Building a minibinder against the ligand-binding domain of an archaeal AsnC/Lrp regulator

Our target is the ligand-binding domain of a transcription regulator of the AsnC/Lrp family, from Nitrosopumilales, and the chain shown may be one domain of a longer protein: MLAYILLNCMPSQEKNIIDDLNKIPEVIEVNGIMGKYDIIVKITGDLPDEIDLAVRKIRSINGVTSSYTMTAIYGQGGSIDKK
Against it we set a 68-residue minibinder, and this is the starting sequence: QHFEFATEEEENLLRRLADALGLSEEEFVRILERAERAIERGELSPFTVRERIVLEMLLEMRAERRRQ

In silico complex, binder last:
Amino acid sequence: MLAYILLNCMPSQEKNIIDDLNKIPEVIEVNGIMGKYDIIVKITGDLPDEIDLAVRKIRSINGVTSSYTMTAIYGQGGSIDKK
Amino acid sequence: QHFEFATEEEENLLRRLADALGLSEEEFVRILERAERAIERGELSPFTVRERIVLEMLLEMRAERRRQ
């Protein structure tokens, strides 16, 4: 299961946040980006609860000001096709 | 613009992701066109980090749909 988390950071905290992100086992890729967000984080897990726990860990990092999470499971036709 | 390999709902979600990454609508459409050519013709081209992320999400959504 794959998810992306987009983060905004307090000024001067981006390096510290990236260092903390790299300590989280569920985080498999971290990239700086330009646009509405400063960082995109790729995370993996076997279960939705593992994704949710990883998101909570990331949101608790000092200096993260906002986040936006997208998962492929919730974005596919499973819920849309069933409507 | 209609892309056979993605549902309308998947396309809308990917458009939101592209917007959050700072990609223009034109850039987003080009990513989907390049993905289509890669699928149909085996054509390989370099993707920037932002483009690769959109492509990877597209491919994961397709894989999840096939598991149903």

Everything here, from the structures to the verdicts on binding, is computed; nothing has been measured at the bench.

Let's look at the site. On the target it is mostly strand surface, with Met1, Leu2, Tyr4, Leu6, Asn31, Gly32, Ile40, Lys42, Tyr68 and Met70, bordered by loop residues such as Met34, Lys36, Tyr37, Thr71, Ala72 and Gly78. So we have a greasy, partly aromatic face with lysines at Lys36 and Lys42.

The binder meets it with helices 1 and 3. From helix 1, Leu17 sits on the target's Met70, Leu21 on Leu6, and Ala20 against Tyr37 and Tyr68, while Asp19 forms a salt bridge with Lys36 and Arg16 hydrogen-bonds to Tyr68. From helix 3, Glu56 pairs with Lys42 and hydrogen-bonds to Tyr4, Arg52 pairs with Glu29, and Val49, Ile53, Met57, Glu60 and Met61 fill in around them. Swaps are made on the best design so far, which I'll call the parent.

Trial 1 brings two swaps, L21Q and M61D. The L21Q, M61D variant is thought to leave this binder far less able to bind the target, so the parent stays. In the parent, Leu21 on helix 1 rests on the target's Leu6, and Met61 on helix 3 covers Ala72. The model finds no placement of the variant it can trust, so the new contacts are unknown. A likely reason is that both swaps put polar groups where the target offers greasy surface.

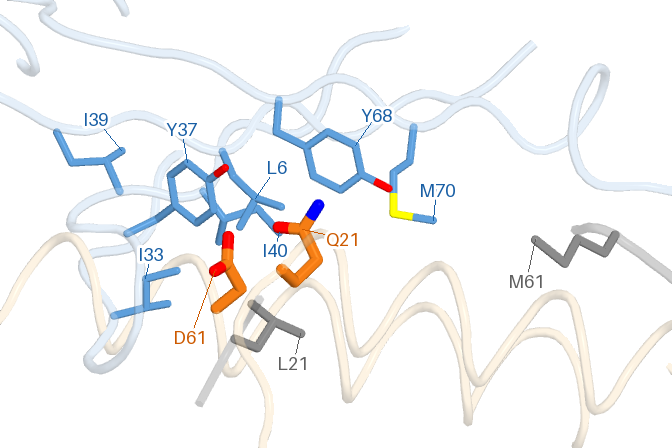
L21Q and M61D, laid onto the earlier design's pose, near Leu6, Tyr68 and Met70, with the old side chains in gray, the new ones in orange and the target's residues in blue. Dashes in these pictures mark polar contacts in a single prediction; the description keeps to bonds found in a majority of the models.

Trial 2 pairs E56Q with R65N, both on helix 3. Entry: E56Q and R65N, binder against the target, a predicted large regression from the parent, which we keep. Glu56 holds the target's Lys42 by a salt bridge and Tyr4 by a hydrogen bond, though it also sits near the target's like-charged Glu29. Arg65 has no steady contact. Again the variant's pose can't be relied on. Glutamine is close in size to glutamate but uncharged, so the missing salt bridge to Lys42 may be what hurts.

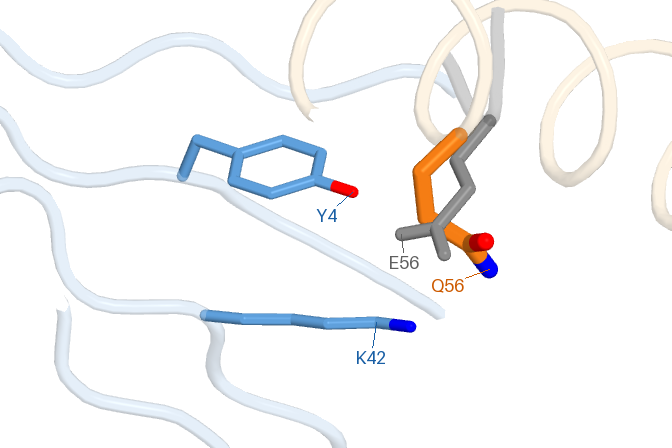
E56Q, with the target's Tyr4 and Lys42.

Trial 3 returns to the same spot with E56L, joined by Q68Y at the binder's end. After E56L and Q68Y, the predicted affinity for the target is far lower, and the parent is unchanged. Gln68 lies in a loop and touches nothing steadily, while Glu56 has the pairing with Lys42 and Tyr4 we've just seen. The model can't place this variant with any assurance either. Leucine offers neither charge nor a hydrogen-bonding side chain, which plausibly leaves Lys42 without a partner.

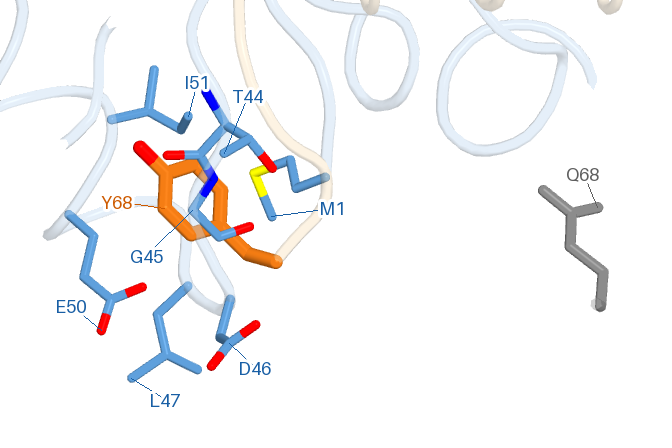
Q68Y, laid onto the earlier design's pose, with nearby target residues including Met1, Asp46 and Glu50.

Trial 4 makes two greasy-for-greasy swaps, L17F on helix 1 and I53V on helix 3. Once L17F and I53V are made, the interaction with the target is predicted to be strengthened, and this pair becomes the new parent. Leu17 reaches only Met70; Phe17 covers both Met70 and Tyr68. Val53 keeps the contacts Ile53 had, with Tyr4 and Ile40. Glu56 also no longer sits close to the target's Glu29. The wider aromatic side chain is a reasonable explanation, but the two swaps came together, so neither can claim the gain.

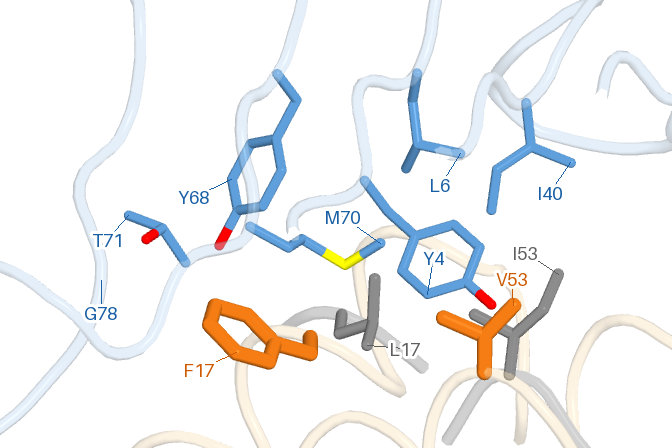
L17F and I53V, with the target's Tyr4, Ile40, Tyr68 and Met70.

Trial 5 carries R50K and E56D, both on helix 3. When introduced into this binder, R50K and E56D are predicted to improve binding to the target, and both are carried forward. Arg50 has no steady contact, whereas the side chain of Lys50 hydrogen-bonds to the backbone of the target's Met34. Asp56 keeps the hydrogen bond to Tyr4 and the salt bridge with Lys42, and now also lies against Leu2 and Tyr4. The shorter acid may simply fit more closely here while keeping its charge. How the two swaps share the gain is unknown.

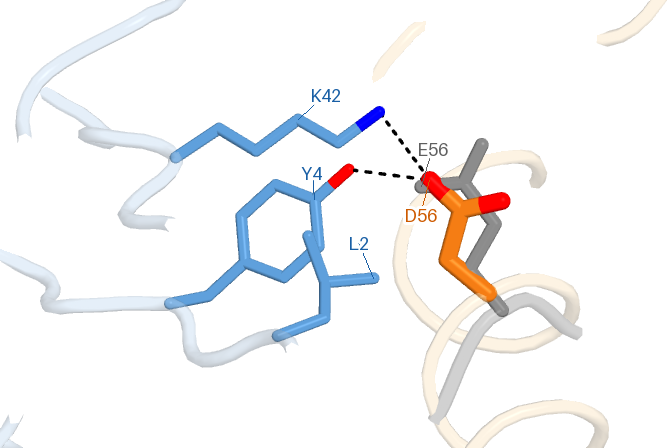
E56D, with the target's Leu2, Tyr4 and Lys42.

Trial 6 moves to helix 1 with E9A and R16E. In the E9A, R16E variant, the modelled bond with the target is about as strong as in the parent, so the parent stays. Residue 9 has no steady contact as glutamate or alanine. Residue 16 only grazes the target's Tyr68, before and after, even though its charge has flipped. Arg52 also moves out of the neighborhood of the target's Lys42. With so little touching at either position, a flat result is unsurprising.

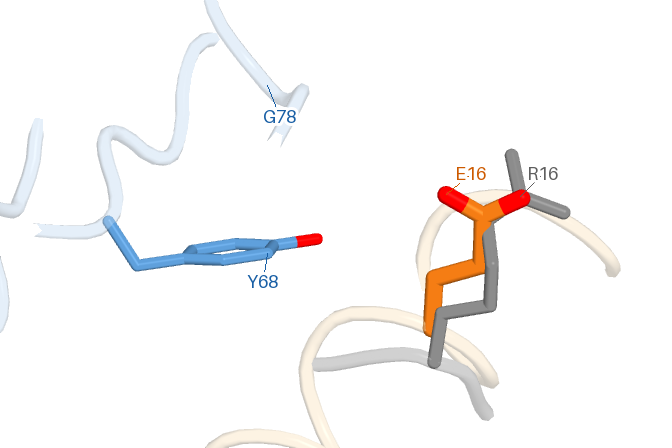
R16E, with the target's Tyr68 and Gly78.

Trial 7 swaps two helix 1 residues, R16Q and L21I. The R16Q, L21I variant is thought to leave this binder less able to bind the target, and the parent holds. Gln16 lightly touches Tyr68 and Ile80. Leu21 sits on Leu6 and Met70 in this parent; Ile21 keeps Leu6 but loses Met70. Binder Leu13 picks up Gly77 on the target, and Arg52 is no longer near Lys42. Leucine and isoleucine are equally greasy, so if position 21 is responsible, the shape of the side chain probably matters.

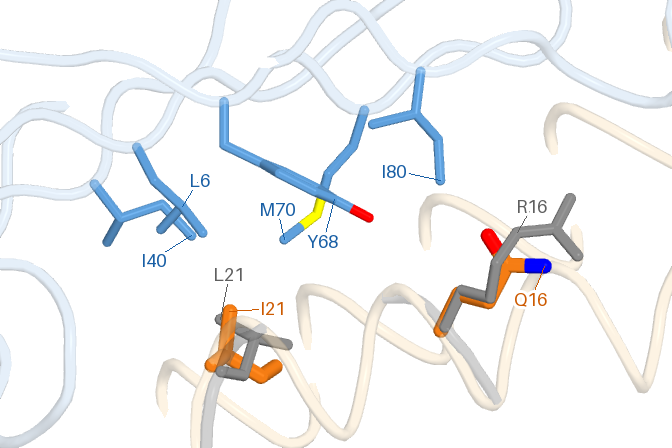
L21I and R16Q, with the target's Leu6, Tyr68, Met70 and Ile80.

Trial 8 tests E9M on helix 1 and R52K on helix 3. Entry: E9M and R52K, binder against the target, essentially no predicted change from the parent, which we keep. Met9, like Glu9, finds no steady partner. Arg52 forms a salt bridge with the target's Glu29 while sitting uncomfortably near Lys42. Lys52 loses the first and keeps the second. On paper that should cost something, and these contacts don't explain why it doesn't; perhaps the bridge to Glu29 contributes little.

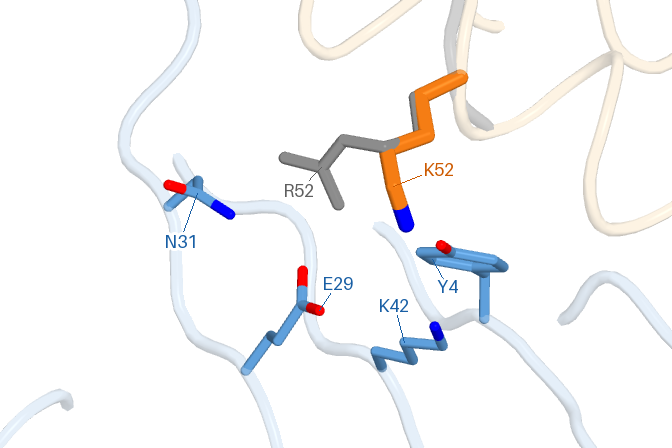
R52K, with the target's Glu29, Asn31 and Lys42.

Trial 9 reverses an earlier change with F17L and adds Q68A. After F17L and Q68A, the predicted affinity for the target is far lower, and the parent stays. Phe17 lies across Tyr68 and Met70, while residue 68 has no steady contact to lose. The variant's pose is too uncertain to read contacts from. Leucine is smaller and has no aromatic ring, so weaker cover over Tyr68 is a fair guess at the cause.

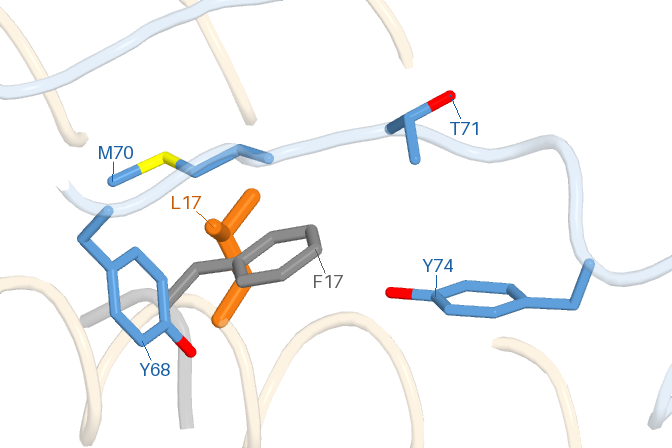
F17L, laid onto the earlier design's pose, with the target's Tyr68, Met70, Thr71 and Tyr74.

Trial 10 goes bigger, with A20W on helix 1 and V49L on helix 3. Once A20W and V49L are made, the interaction with the target is predicted to be badly undermined, and the parent stays. Look at the contacts, though: Trp20 adds Tyr37 and a hydrogen bond to Tyr68, where Ala20 had only packing on Tyr68. Leu49 adds Ile33 to Asn31, and Leu13 gains Gly77. Everything listed grows, so the contacts don't explain the drop. Tryptophan's bulk beside the helix may be the problem, but that is a guess.

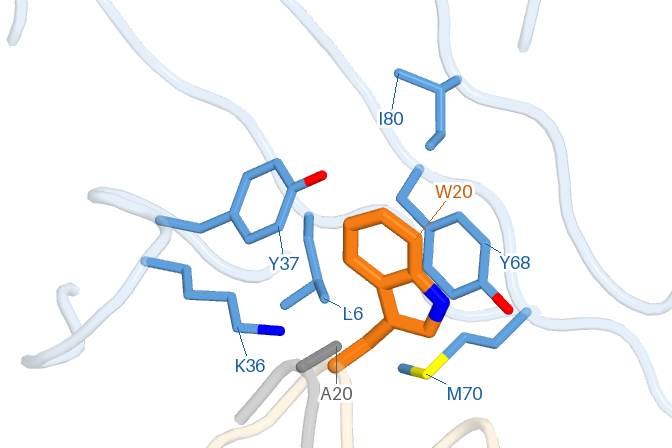
A20W, with the target's Lys36, Tyr37 and Tyr68.

Trial 11 combines R16N and F17L, neighbors on helix 1. When introduced into this binder, R16N and F17L are predicted to impair binding to the target severely, so neither is kept. Asn16 grazes Tyr68 much as Arg16 does. Leu17 keeps Met70 but loses Tyr68. Leu13 gains Gly75, Gln76 and Gly77, yet Leu21 loses Met70, Asp56 loses Leu2 and Met57 loses Tyr4. The missing aromatic side chain against Tyr68 is again the likeliest reason.

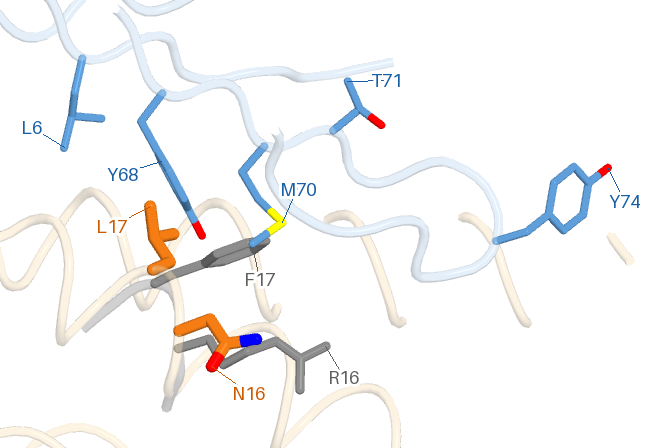
F17L and R16N, with the target's Tyr68, Met70 and Tyr74.

Trial 12 pairs E9A with L13Q, both on helix 1. In the E9A, L13Q variant, the modelled bond with the target is about as strong as in the parent, which we keep. Residue 9 is again out of contact either way. Leu13 lies on the target's Ile80, and Gln13 has no steady contact at all. So a greasy contact disappears at little predicted cost, which suggests that this one contributes little.

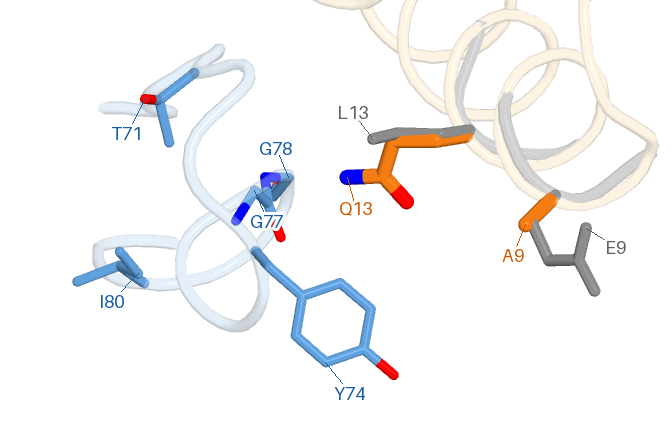
L13Q and E9A, with the target's Thr71, Gly77, Gly78 and Ile80.

Trial 13 tries R16N with L21K. The R16N, L21K variant is thought to leave this binder far less able to bind the target, and the parent stays. Arg16 only skims Tyr68, but Leu21 is settled on Leu6 and Met70. The model gives no dependable pose for the variant. A charged lysine facing Leu6 and Met70 is a poor chemical match, and that probably accounts for much of the loss.

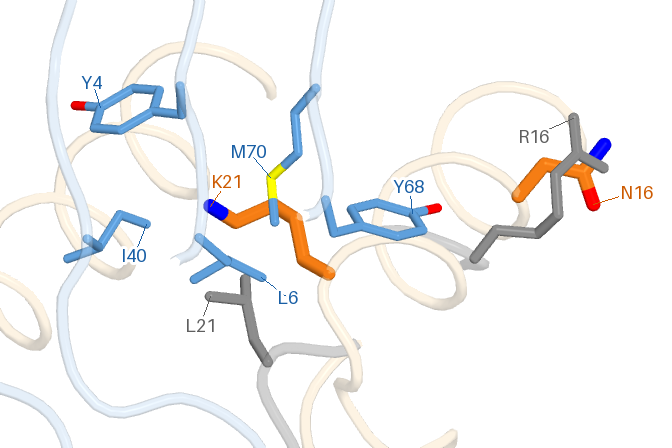
L21K and R16N, laid onto the earlier design's pose, with the target's Leu6, Ile40, Tyr68 and Met70.

Trial 14 offers S45G in a loop and V49I on helix 3. Entry: S45G and V49I, binder against the target, a predicted improvement on the parent, so both are carried forward. Residue 45 has no steady contact before or after. Ile49 sits on the target's Asn31, just as Val49 did. Elsewhere, Val53 gains Met70, Leu21 loses it, and Arg52 moves clear of Lys42. The contacts explain this only in part; isoleucine's slightly larger greasy side chain may fill the space better, but S45G can't be ruled out as a contributor.

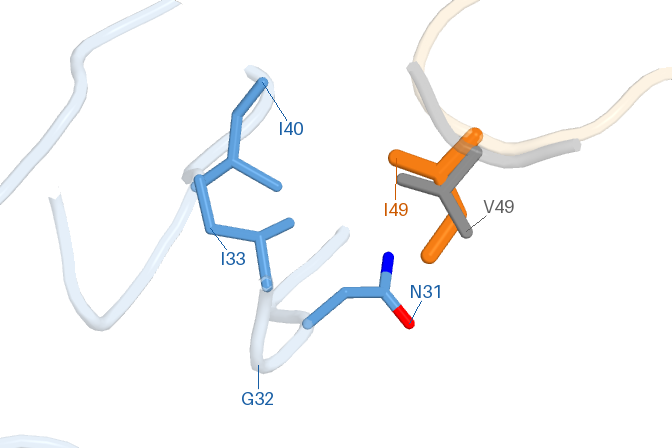
V49I, with the target's Asn31, Gly32, Ile33 and Ile40.

Trial 15 takes on two established positions, F17S and D56E. After F17S and D56E, the predicted affinity for the target is far lower, and the parent stays. Phe17 now spans Tyr68, Met70 and Gly78; Ser17 keeps only Met70. Glu56 retains the hydrogen bond to Tyr4 and the salt bridge with Lys42, but no longer packs against Leu2 and Tyr4. Leu21 regains Met70, while Val53 loses it and Glu60 gives up Met1 and its hydrogen bond to Leu2's backbone. Serine is small and polar, a weak substitute for phenylalanine on this surface.

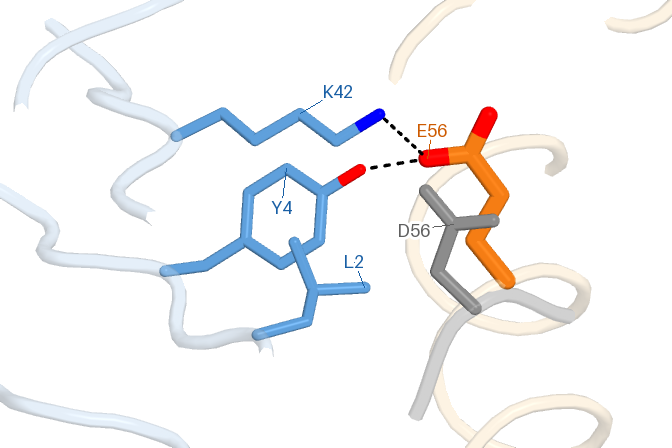
D56E, with the target's Leu2, Tyr4 and Lys42.

Trial 16 exchanges acids for acids on helix 3, D56E and E60D. Once D56E and E60D are made, the interaction with the target is predicted to be badly undermined, and the parent stays. Glu56 keeps its polar links to Tyr4 and Lys42 but loses its packing. Asp60 keeps Met1, Leu2 and the hydrogen bond to Leu2's backbone, but loses Ala72. Phe17 gains Tyr4 and Leu6, Val53 loses Met70, and Arg52 is back near Lys42. Charge is unchanged at both positions, so side-chain length seems to matter at one or both.

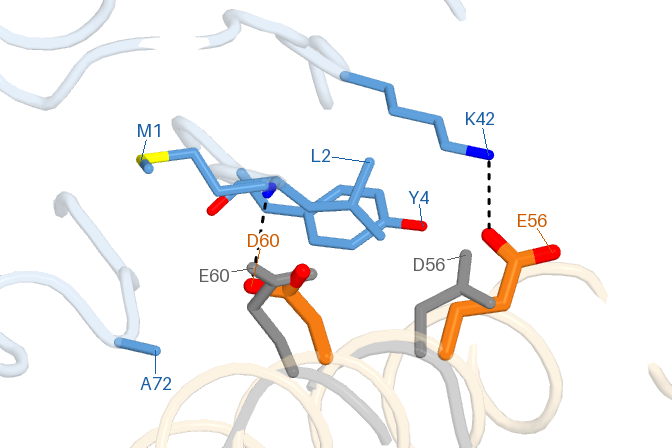
D56E and E60D, with the target's Met1, Leu2, Tyr4, Lys42 and Ala72.

Trial 17 puts F17L together with D56F. When introduced into this binder, F17L and D56F are predicted to impair binding to the target severely, and the parent stays. Leu17 holds Met70 but drops Tyr68 and Gly78. Phe56 merely brushes Leu2, Tyr4 and Lys42, with the hydrogen bond and salt bridge both gone. Val53 loses Met70, and Glu60 loses Met1 and its link to Leu2's backbone. An uncharged ring can't replace the acid's salt bridge to Lys42, which likely accounts for part of the loss.

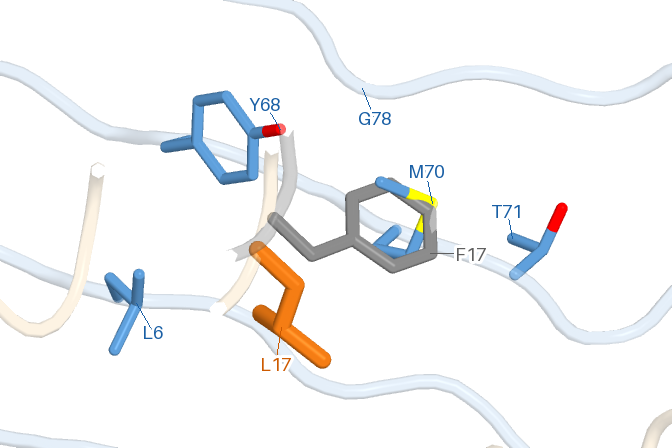
F17L, with the target's Leu6, Tyr68, Met70 and Gly78.

Trial 18 has F17V and D19E on helix 1. In the F17V, D19E variant, the bond with the target is predicted to be far weaker than in the parent, which stays. Val17 touches only Met70. Glu19 keeps the hydrogen bond from its backbone to Lys36 but loses the salt bridge. Leu13 gains Gly78 and Ser79, and Glu64 gains Tyr74, while Val53 loses Met70, Asp56 loses Leu2 and Glu60 loses Met1. Valine is too small to cover what phenylalanine covers, a likely part of the loss.

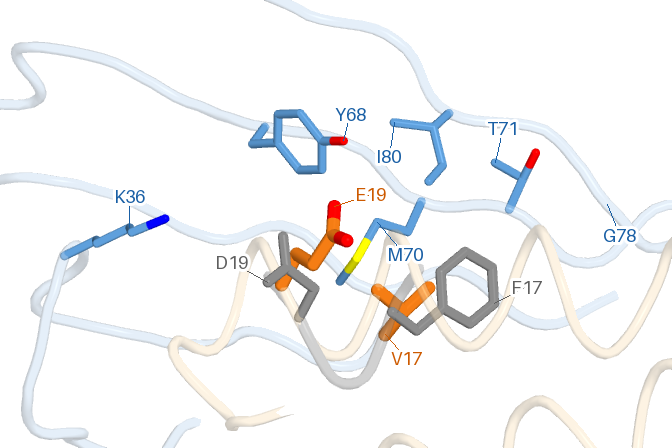
F17V and D19E, with the target's Lys36, Tyr68, Met70 and Gly78.

That was the last trial, and the overall best is the parent set in trial 14. It carries L17F, S45G, V49I, R50K, I53V and E56D, and is predicted to bind far better than the starting design: QHFEFATEEEENLLRRFADALGLSEEEFVRILERAERAIERGELGPFTIKERVVLDMLLEMRAERRRQ

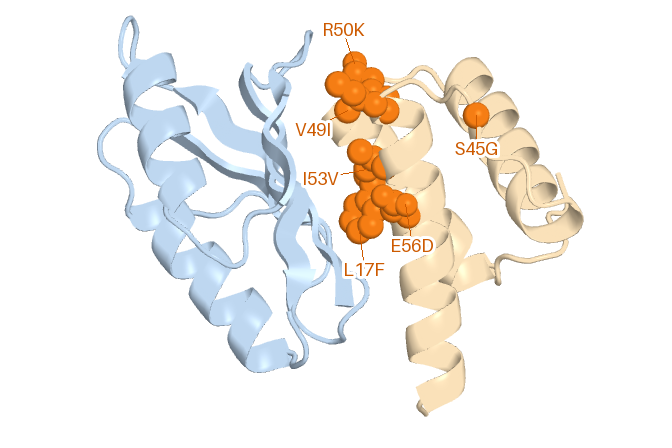
The whole final complex, with the target in pale blue, the binder in pale orange and the side chains that differ from the start as orange spheres.

So what does this target want from a binder? The predictions favor a large aromatic side chain at position 17, lying over Tyr68 and Met70. Every design that replaces Phe17 with leucine, valine or serine fares far worse, though always with a second swap alongside. At position 56 they favor a short acid, aspartate, facing Lys42 and Tyr4. Glutamine, leucine, phenylalanine and even the longer glutamate all appear in losing pairs.

Position 21 wants a greasy side chain, best as leucine, against Leu6; glutamine and lysine there go with large losses, isoleucine with a plain one. Around these, the best design uses Asp19 for Lys36, Lys50 for the backbone of Met34, Ile49 on Asn31, Val53 on Tyr4 and Met70, and Glu60 beside Leu2. Met57 and Met61 cover the Ala72 side; Met57 was never varied, and Met61 only once, in a losing pair.

What should we avoid? Polar or charged groups facing Leu6, uncharged ones facing Lys42, small ones under Tyr68, and, more tentatively, tryptophan at position 20. Positions 9, 13 and 52 look forgiving in the swaps tried, and 16 tolerates glutamate, so they seem the freer places to adjust other properties.